# Reading an antibody interface on a CARD domain-containing protein

The target is a CARD domain-containing protein from Strepsirrhini.

Target sequence: MSNKILRKKRNLFIHSVGEGTINALLDDLLEDEVISQEEMYKVKYENSTVMDKARALIDFIIGKGPRASQKFIKHLCEEDPELASKLCLHLGKIGRSQIIFL

Starting antibody, heavy then light chain, each numbered sequentially: VH: QVQLPESGPRLVKPSETLSLTCSVSGEWVDMYGILRTWIRQHPGKGLEWIGNINFLGRTAYSPSLKTRLTISIDTSKNQFYLRLNSATAADTAVYYCAREVELEDEDGIPYDIIDVWGQGTTVTVSS VL: DIVMTQSPLSLPVTPGEPASISCRSSQSLVDSNGLTFLDWYLQKPGQSPQLLIYLASKRYSGVPDRFSGSGSGTYFTLKISRVEAEDVGVYYCMQSLQVQNTFGQGTKVEIK

Computed backbone of the complex, before any changes:
């Protein structure tokens, strides 16, 4: 399930993600109601480093279970295809072709 | 257990739109790493790949059908759809929905397999 | 488009004897990583197709070991070491190298 995938990729995500991608993911996950406004603020304002923000975000999502983790992966692949590729998140033949052209 | 029953009209008139539904059970229709695929089998002939859609909503279509073809997902109903405009007798076939999953070999190299097929639904295009 | 050509198209068999089906592709099915993207399917009478072999030679889960696949590049073979009555049906090769998958015409295997 997708939360197990995220646990496996956790450290590489934390050490690789930029703050711009974190902010985009927070906006997407808030819109989908995967996270609350309070959780979004906690990630943004209660964590001083980008790595701490990344850790708080991915740990919230993993803790919410498989469906939340699936939505997180979908948004990550949409917002930051280069990072998604680095994490070896599978996009299928269609998605891989589009990343190559972009 | 993933199941992919197809449904839709058995008879379609020429020039009308052929519309089919695949109801996905046992997983989310937009599940990561899954392509939602349509394949058909003409009477007395072999299998023809129609097209697919991935979890991001990106599609690929058979070149011979591309101008008439739409594949879409409805996450609220956990379904995906085939829509083929301007039907002709050549579109008479058994239509399958299928599950294509991306996997990795022992070296992390990606490959895809089609591991689950629906039971198939016969569509006849006739006056 | 990659064209897949199977031979023979009809294969009458005697139970207990071996059977062999060939498949030829119009271009190499080997990708840049060295994997060979050729799959074999069996469609038993009245059923949907089922996967037998993937990546030219790998047996899918639950497929008996009397089924084996071989080949690389443009020529491929599916072998049944000892045919059983349940093995009747139409066998298809399919390339999965490109986004557009294409199938061979099928080989109908039936008991003599």
């Amino acid at each position: 399930m997708s939360n197990k995938i995220l646990r496996k990729k956790r450290n590489l995500f934390i050490h690789s993600v930029g703050e711009g991608t974190i902010n985009a993911l927070l906006d997407d996950l808030l819109e989908d109601e995967v996270i609350s406004q309070e959780e979004m603020y906690k990630v943004k304002y209660e964590n001083s480093t980008v790595m701490d923000k990344a850790r708080a975000l991915i740990d919230f999502i993993i803790g919410k279970g498989p469906r939340a983790s699936q939505k997180f992966i979908k948004h990550l692949c949409e917002e930051d295809p280069e990072l998604a590729s680095k994490l070896c998140l599978h996009l299928g033949k269609i998605g891989r072709s589009q990343i190559i052209f972009l | 257990q993933v199941q992919l029953p197809e449904s839709g009209p058995r008879l379609v008139k020429p020039s009308e739109t052929l519309s089919l539904t695949c109801s996905v059970s046992g997983e989310w229709v937009d599940m990561y790493g899954i392509l939602r695929t349509w394949i058909r089998q003409h009477p007395g002939k072999g299998l023809e790949w129609i097209g697919n859609i991935n979890f991001l909503g990106r599609t690929a279509y058979s070149p011979s059908l591309k101008t008439r073809l739409t594949i879409s997902i409805d996450t609220s109903k956990n379904q995906f759809y085939l829509r083929l405009n301007s039907a002709t007798a050549a579109d008479t076939a058994v239509y399958y929905c299928a599950r294509e999953v991306e996997l990795e070999d022992e070296d992390g190299i990606p490959y895809d397999i089609i591991d689950v097929w629906g039971q198939g639904t016969t569509v006849t295009v006739s006056s | 488009d990659i064209v897949m050509t199977q031979s023979p198209l009809s294969l009458p068999v005697t139970p207990g004897e071996p059977a062999s089906i060939s498949c030829r592709s119009s271009q190499s099915l080997v990708d840049s990583n060295g994997l060979t993207f050729l799959d074999w399917y069996l469609q038993k009478p009245g059923q949907s197709p089922q996967l037998l072999i993937y990546l030219a030679s790998k047996r899918y889960s639950g497929v008996p070991d009397r089924f084996s696949g071989s080949g690389s590049g443009t020529y491929f073979t599916l072998k049944i070491s000892r045919v059983e009555a349940e093995d009747v049906g139409v066998y298809y090769c399919m390339q999965s190298l490109q986004v557009q998958n294409t199938f061979g015409q099928g080989t109908k295997v039936e008991i003599k």

Every structure and every binding effect described here is computed; none has been measured.

## Heavy-chain CDR-H1 over R67 and Q70

What happens if three CDR-H1 residues change together, as heavy-chain W28Y/D30Q/G33I? The candidate is a much poorer predicted binder, and the starting design remains the baseline. There, heavy-chain W28 packs on target P66, R67 and Q70, while D30 forms a salt bridge with R67 and a backbone hydrogen bond to Q70. G33 has no steady contact. The model cannot place the new side chains reliably, so their contacts can't be read. Neutral Q30 cannot keep a salt bridge with R67, which may contribute, but the three mutations are not separated.

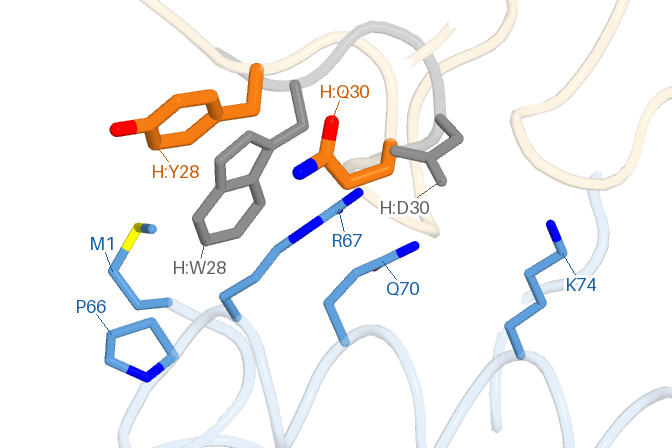
Heavy-chain W28Y and D30Q laid onto the earlier design's pose, old side chains gray, new ones orange and target residues blue, including P66, R67 and Q70. Throughout, dashed lines are the polar contacts of just the one model drawn; the text goes by what most predictions agree on, which may be fewer bonds.

## Heavy-chain position 32 and the light chain at K93

Does heavy-chain Y32 in CDR-H1 need its hydroxyl? Consider Y32F/R58K in the heavy chain, the second in CDR-H2, with light-chain N101D in CDR-L3. Predicted binding is essentially unchanged, and the baseline stays. Y32 packs on target I5, I73 and L89, and its side chain hydrogen-bonds to the backbone of H90. F32 keeps the packing and adds H90, but loses that bond. K58 packs on I94 and Q98, which R58 only grazes, and D101 replaces a hydrogen bond to K93 with a salt bridge. Elsewhere, D30 gains a salt bridge with K74 while N54 loses its bond to the backbone of L91. Gains and losses may offset each other.

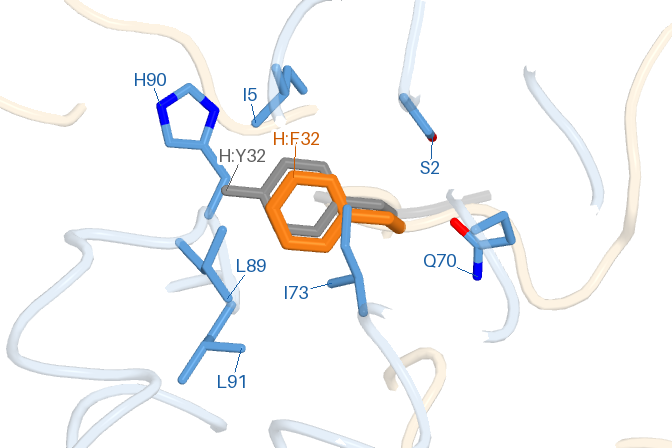
Heavy-chain Y32F with target residues including I5, Q70, I73, L89 and H90.

Could a longer polar side chain at light-chain position 96 in CDR-L3 reach more of the target? S96Q is predicted to be neutral, so the baseline is kept. S96 offers K93 a backbone hydrogen bond. Q96 retains it, adds a side-chain hydrogen bond and packs on the same lysine; heavy-chain R58 also gains a hydrogen bond to Q98. Why these extras bring no predicted gain is not clear from the contacts.

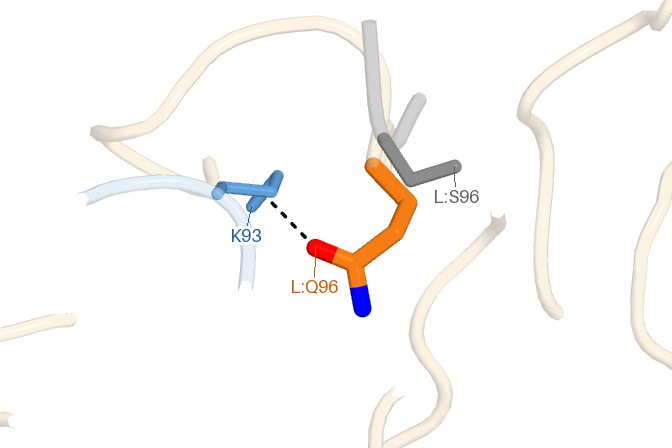
Light-chain S96Q beside target K93.

## The CDR-H2 patch at K74 and L91

How much depends on the bulky side chains here? One candidate combines heavy-chain W28G in CDR-H1 with F55S/L56Y in CDR-H2. Predicted binding is greatly reduced, and the baseline does not move. W28 covers P66, R67 and Q70; F55 packs on K74 and L91; L56 packs on K74, C77 and E78. No reliable pose emerges for the replacements. G28 and S55 offer far less surface for packing, a plausible reason for the drop, though the share of each mutation is unknown.

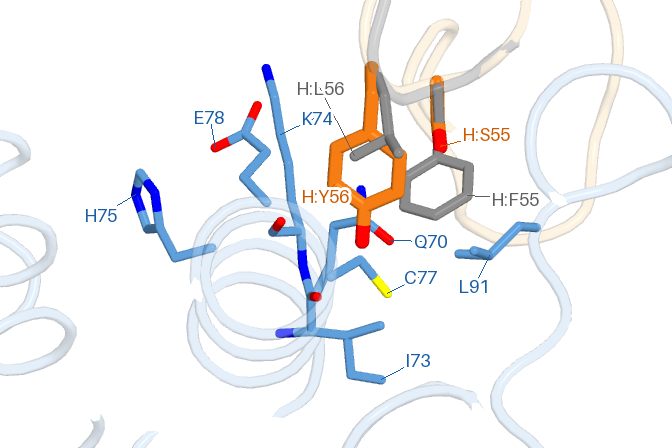
Heavy-chain L56Y and F55S laid onto the earlier design's pose, with target residues including K74, C77, E78 and L91.

With a lysine so close, would an acid serve better than an aromatic ring? Heavy-chain F55E tests this alone, and it is a far poorer predicted binder; the baseline keeps F55. The phenylalanine packs on K74 and L91, whereas the glutamate's position cannot be modelled with confidence. A charged side chain is probably a poor substitute for a nonpolar one beside L91, even with K74 nearby.

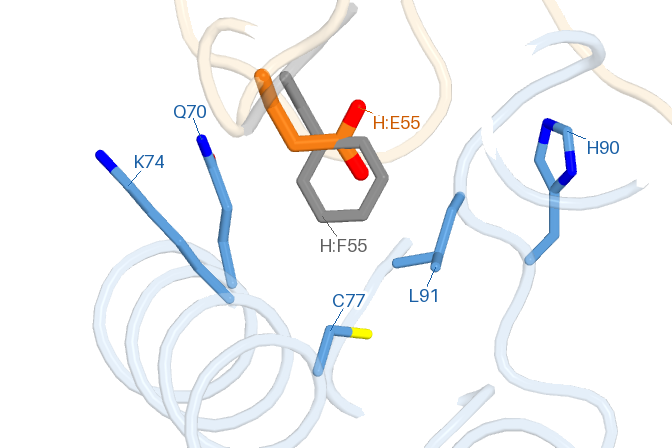
Heavy-chain F55E with target residues including K74, C77 and L91.

What if polar residues in three loops turn greasy? The mutations are heavy-chain Y32L in CDR-H1 and N54I in CDR-H2, with light-chain S96L in CDR-L3. Together they are predicted to be strongly deleterious, and the baseline is retained. Y32 and N54 both make side-chain hydrogen bonds to the target backbone, at H90 and L91 respectively, while S96 uses its own backbone to bond K93. The new arrangement is too uncertain to read. Leucine and isoleucine side chains cannot make hydrogen bonds, which may matter, but no single mutation can be blamed.

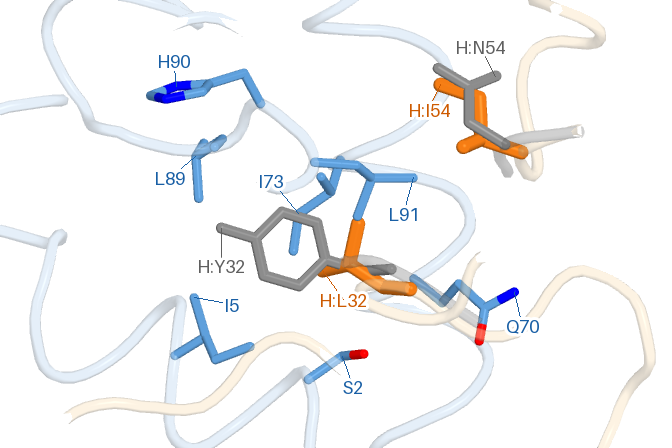
Heavy-chain Y32L and N54I with target residues including I5, Q70, I73, H90 and L91.

## Heavy-chain position 35 and the light chain

Can an acid replace a leucine that already packs on the target? Take heavy-chain L35D in CDR-H1 with light-chain N101D in CDR-L3. This is a better predicted binder, and both mutations enter the baseline. L35 packs on I94; D35 still does, and its side chain also hydrogen-bonds to the backbone of K93. D101 exchanges a hydrogen bond to K93 for a salt bridge, and heavy-chain E102 now packs on R96. Two contacts disappear: N54 with the backbone of L91, and A60 with I94. Added negative charge probably suits the basic stretch around K93, although the pair is not tested separately.

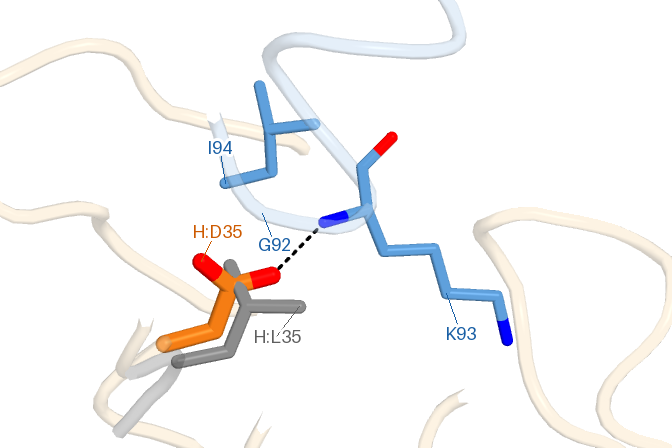
Heavy-chain L35D with target G92, K93 and I94.

Does a light-chain residue away from the target matter? F37L, in CDR-L1, leaves predicted binding about the same, so F37 stays in the baseline. Neither side chain has a steady target contact, which fits the flat result.

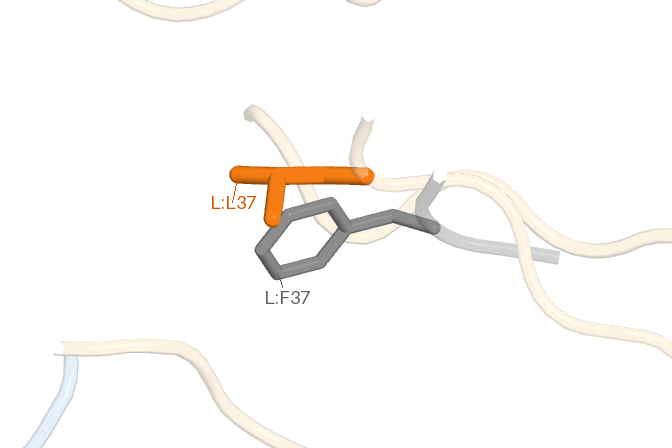
Light-chain F37L, with no target residue close enough to be drawn.

Would an aromatic ring at light-chain position 98 in CDR-L3 find a new partner? Q98Y does, yet is predicted to be neutral, and the baseline remains as it is. Both residues make a backbone hydrogen bond to K93; Y98 also packs on I100. That added contact seems to be worth little in the prediction.

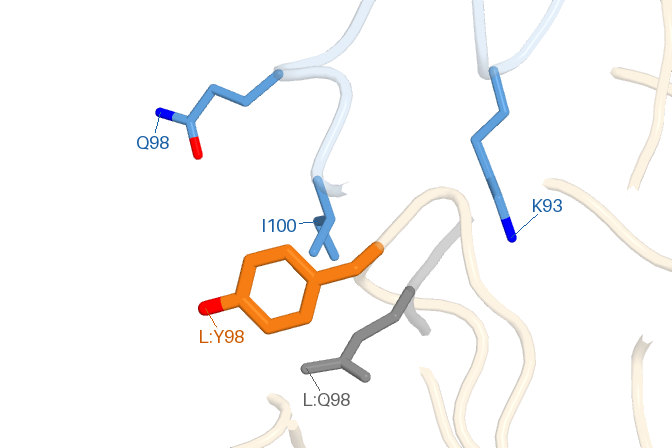
Light-chain Q98Y with target K93, Q98 and I100.

## Between CDR-H1 and CDR-H2

What remains if heavy-chain Y32 becomes glycine while F55 becomes leucine? Y32G/F55L is a poorer predicted binder, and neither mutation is adopted. In this baseline, Y32 packs on I5, I73, L89 and H90 and hydrogen-bonds at Q70 and H90; G32 only brushes Q70 and H90. F55 packs on K74, C77 and L91, but L55 keeps K74 alone. Heavy-chain E104 also loses its contacts with H90. Less nonpolar surface is a likely cause, with the blame shared or unassigned.

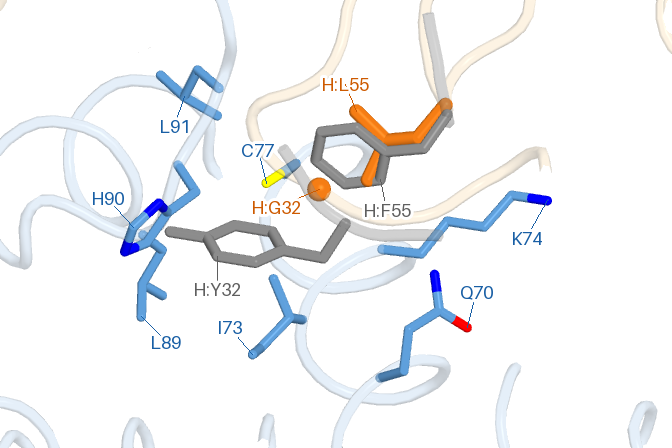
Heavy-chain Y32G and F55L with target residues including I73, K74, C77, L89 and L91.

## CDR-L3, K8 and the edge of CDR-H1

Does reshaping light-chain L97 in CDR-L3 carry through to the interface? With L97I, predicted binding is unchanged, and L97 stays. Neither version touches the target steadily, so little effect is unsurprising.

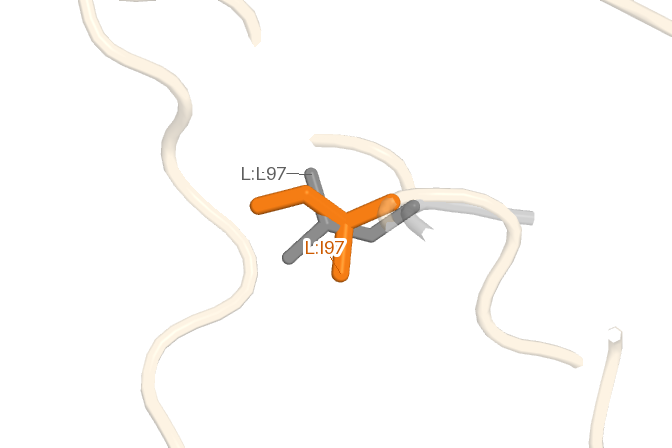
Light-chain L97I, with no target residue close enough to be drawn.

Can position 32 be smaller if charge is added elsewhere? The heavy-chain candidate is Y32V/R58K/G108E, spanning CDR-H1, CDR-H2 and CDR-H3. Predicted binding is improved, and all three mutations join the baseline. V32 gives up the tyrosine's hydrogen bonds but packs on Q70, I73 and L91. K58 merely skims I94 and Q98, where R58 packed on Q98. G108 had no steady contact; E108 forms a salt bridge with K8, as does nearby E104. The new acid facing a lysine may help, but its contribution is not isolated.

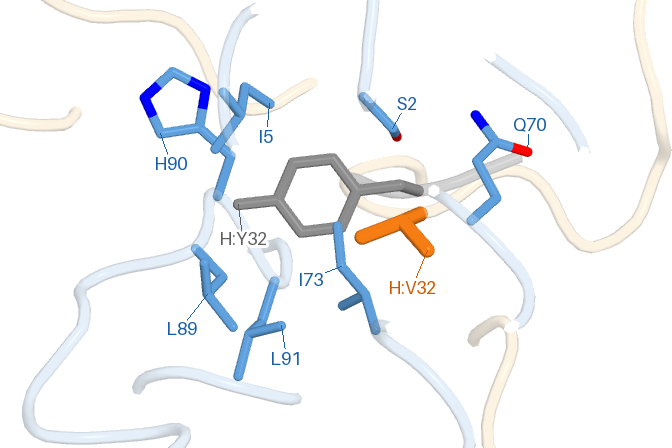
Heavy-chain Y32V with target residues including Q70, I73, L89 and L91.

Does light-chain S96Q behave the same way in this altered baseline? No: here it is a far poorer predicted binder, and S96 is kept. The serine's backbone hydrogen bond to K93 is lost, and Q96 hardly meets that lysine. Heavy-chain E102 loses its contacts with H90 and G92, despite new bonds from D30 to K74, V32 to Q70 and D112 to the backbone of K93. The effect evidently depends on context; the contacts do not fully explain its size.

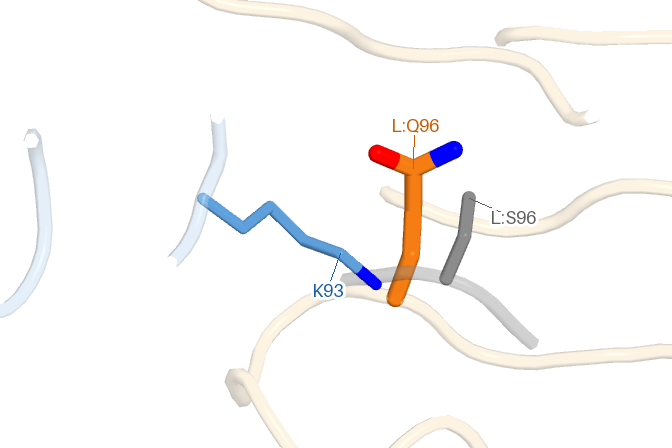
Light-chain S96Q beside target K93 in the later baseline.

What does heavy-chain M31, in CDR-H1, contribute? Replacing it through M31E is predicted to be beneficial, and E31 enters the baseline. M31 packs on Q70, whereas E31 makes only marginal contact with S2 and Q70. W28 loses its packing on Q70, while F55 gains I73. These modest changes do not clearly explain the improvement.

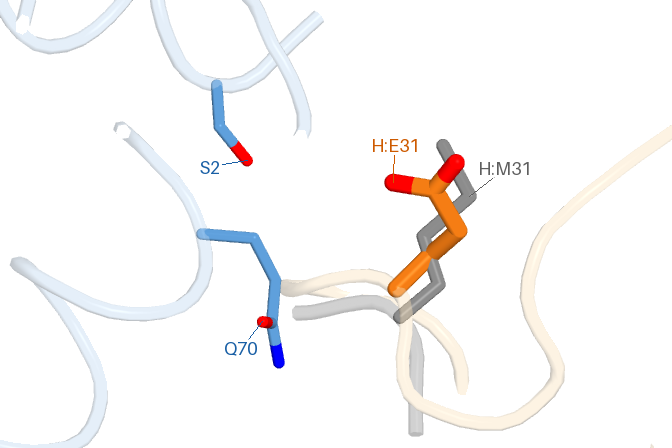
Heavy-chain M31E with target S2 and Q70.

## The acidic CDR-H3 against K93 and R96

How important is the negative charge here? Heavy-chain G33Y/E102Q/D112K changes CDR-H1 once and CDR-H3 twice. It is a much poorer predicted binder, and the baseline is untouched. E102 and D112 both form salt bridges with R96. Q102 keeps only uncharged contacts, including hydrogen bonds to the backbone of H90 and G92, and K112 has no steady partner. Y33 packs on I5, H90 and L91, but the pose shifts and D35 loses I94. Removing acids opposite basic residues probably hurts, though G33Y may share responsibility.

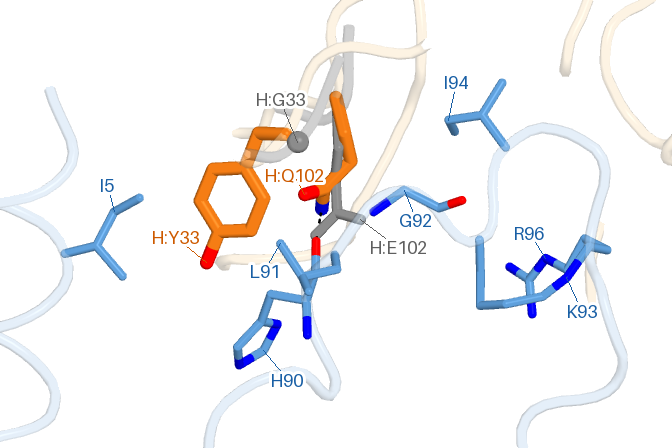
Heavy-chain E102Q and G33Y with target residues including I5, H90, G92, I94 and R96.

Would one more acid facing R96 help? Heavy-chain P110D, in CDR-H3, reduces predicted binding, so P110 stays. Both residues pack on R96, and D110 adds a salt bridge. Yet V32 loses L91, and E102 trades its contacts with G92 for a hydrogen bond to H90. The extra charge pairing apparently does not repay the losses around it.

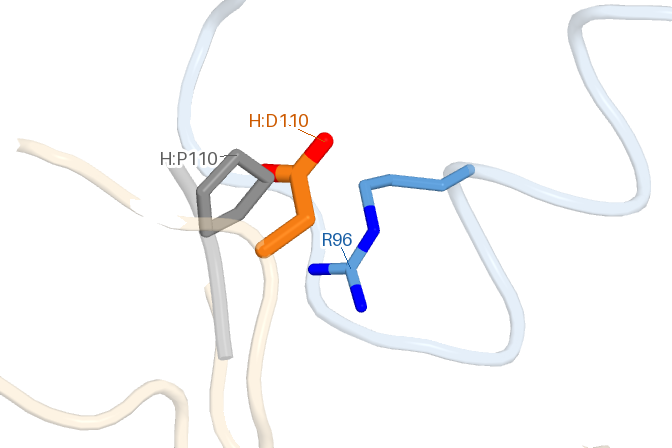
Heavy-chain P110D beside target R96.

The overall best is therefore the M31E candidate, which also carries heavy-chain Y32V, L35D, R58K and G108E and light-chain N101D. It is a far better predicted binder than the starting design.

Best design: VH: QVQLPESGPRLVKPSETLSLTCSVSGEWVDEVGIDRTWIRQHPGKGLEWIGNINFLGKTAYSPSLKTRLTISIDTSKNQFYLRLNSATAADTAVYYCAREVELEDEDEIPYDIIDVWGQGTTVTVSS VL: DIVMTQSPLSLPVTPGEPASISCRSSQSLVDSNGLTFLDWYLQKPGQSPQLLIYLASKRYSGVPDRFSGSGSGTYFTLKISRVEAEDVGVYYCMQSLQVQDTFGQGTKVEIK

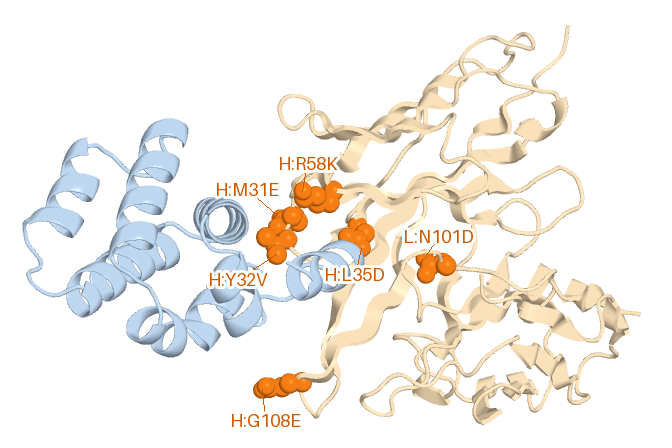
The whole final complex, target pale blue and binder pale orange, with side chains that differ from the start as orange spheres.

## What this target wants from a binder

The predictions favor acids facing the target's basic residues: heavy-chain E100, E102 and D112, with light-chain D101, around K93 and R96, and D30 at R67. D35 adds a hydrogen-bonding side chain beside K93 and I94. More acid is not automatically better, as P110D shows, and the K8 salt bridges seen when E108 arrives are absent from the final model's contacts.

They also favor a nonpolar patch in CDR-H2. Keep F55 aromatic, since glutamate alone is predicted to be very harmful there; serine and leucine appear only in losing combinations. L56 supports the same patch, and W28 packs on R67, but their replacements are never tested alone. Position 32 tolerates phenylalanine or valine in some combinations; glycine and leucine occur in poorer ones, so its exact requirement stays open.

On the light chain, preserve the backbone hydrogen bonds to K93 at S96 and Q98. Glutamine at 96 is neutral in one baseline and strongly unfavorable in another, so retest such mutations whenever their surroundings change. Expect little from F37L or L97I, which sit away from the target.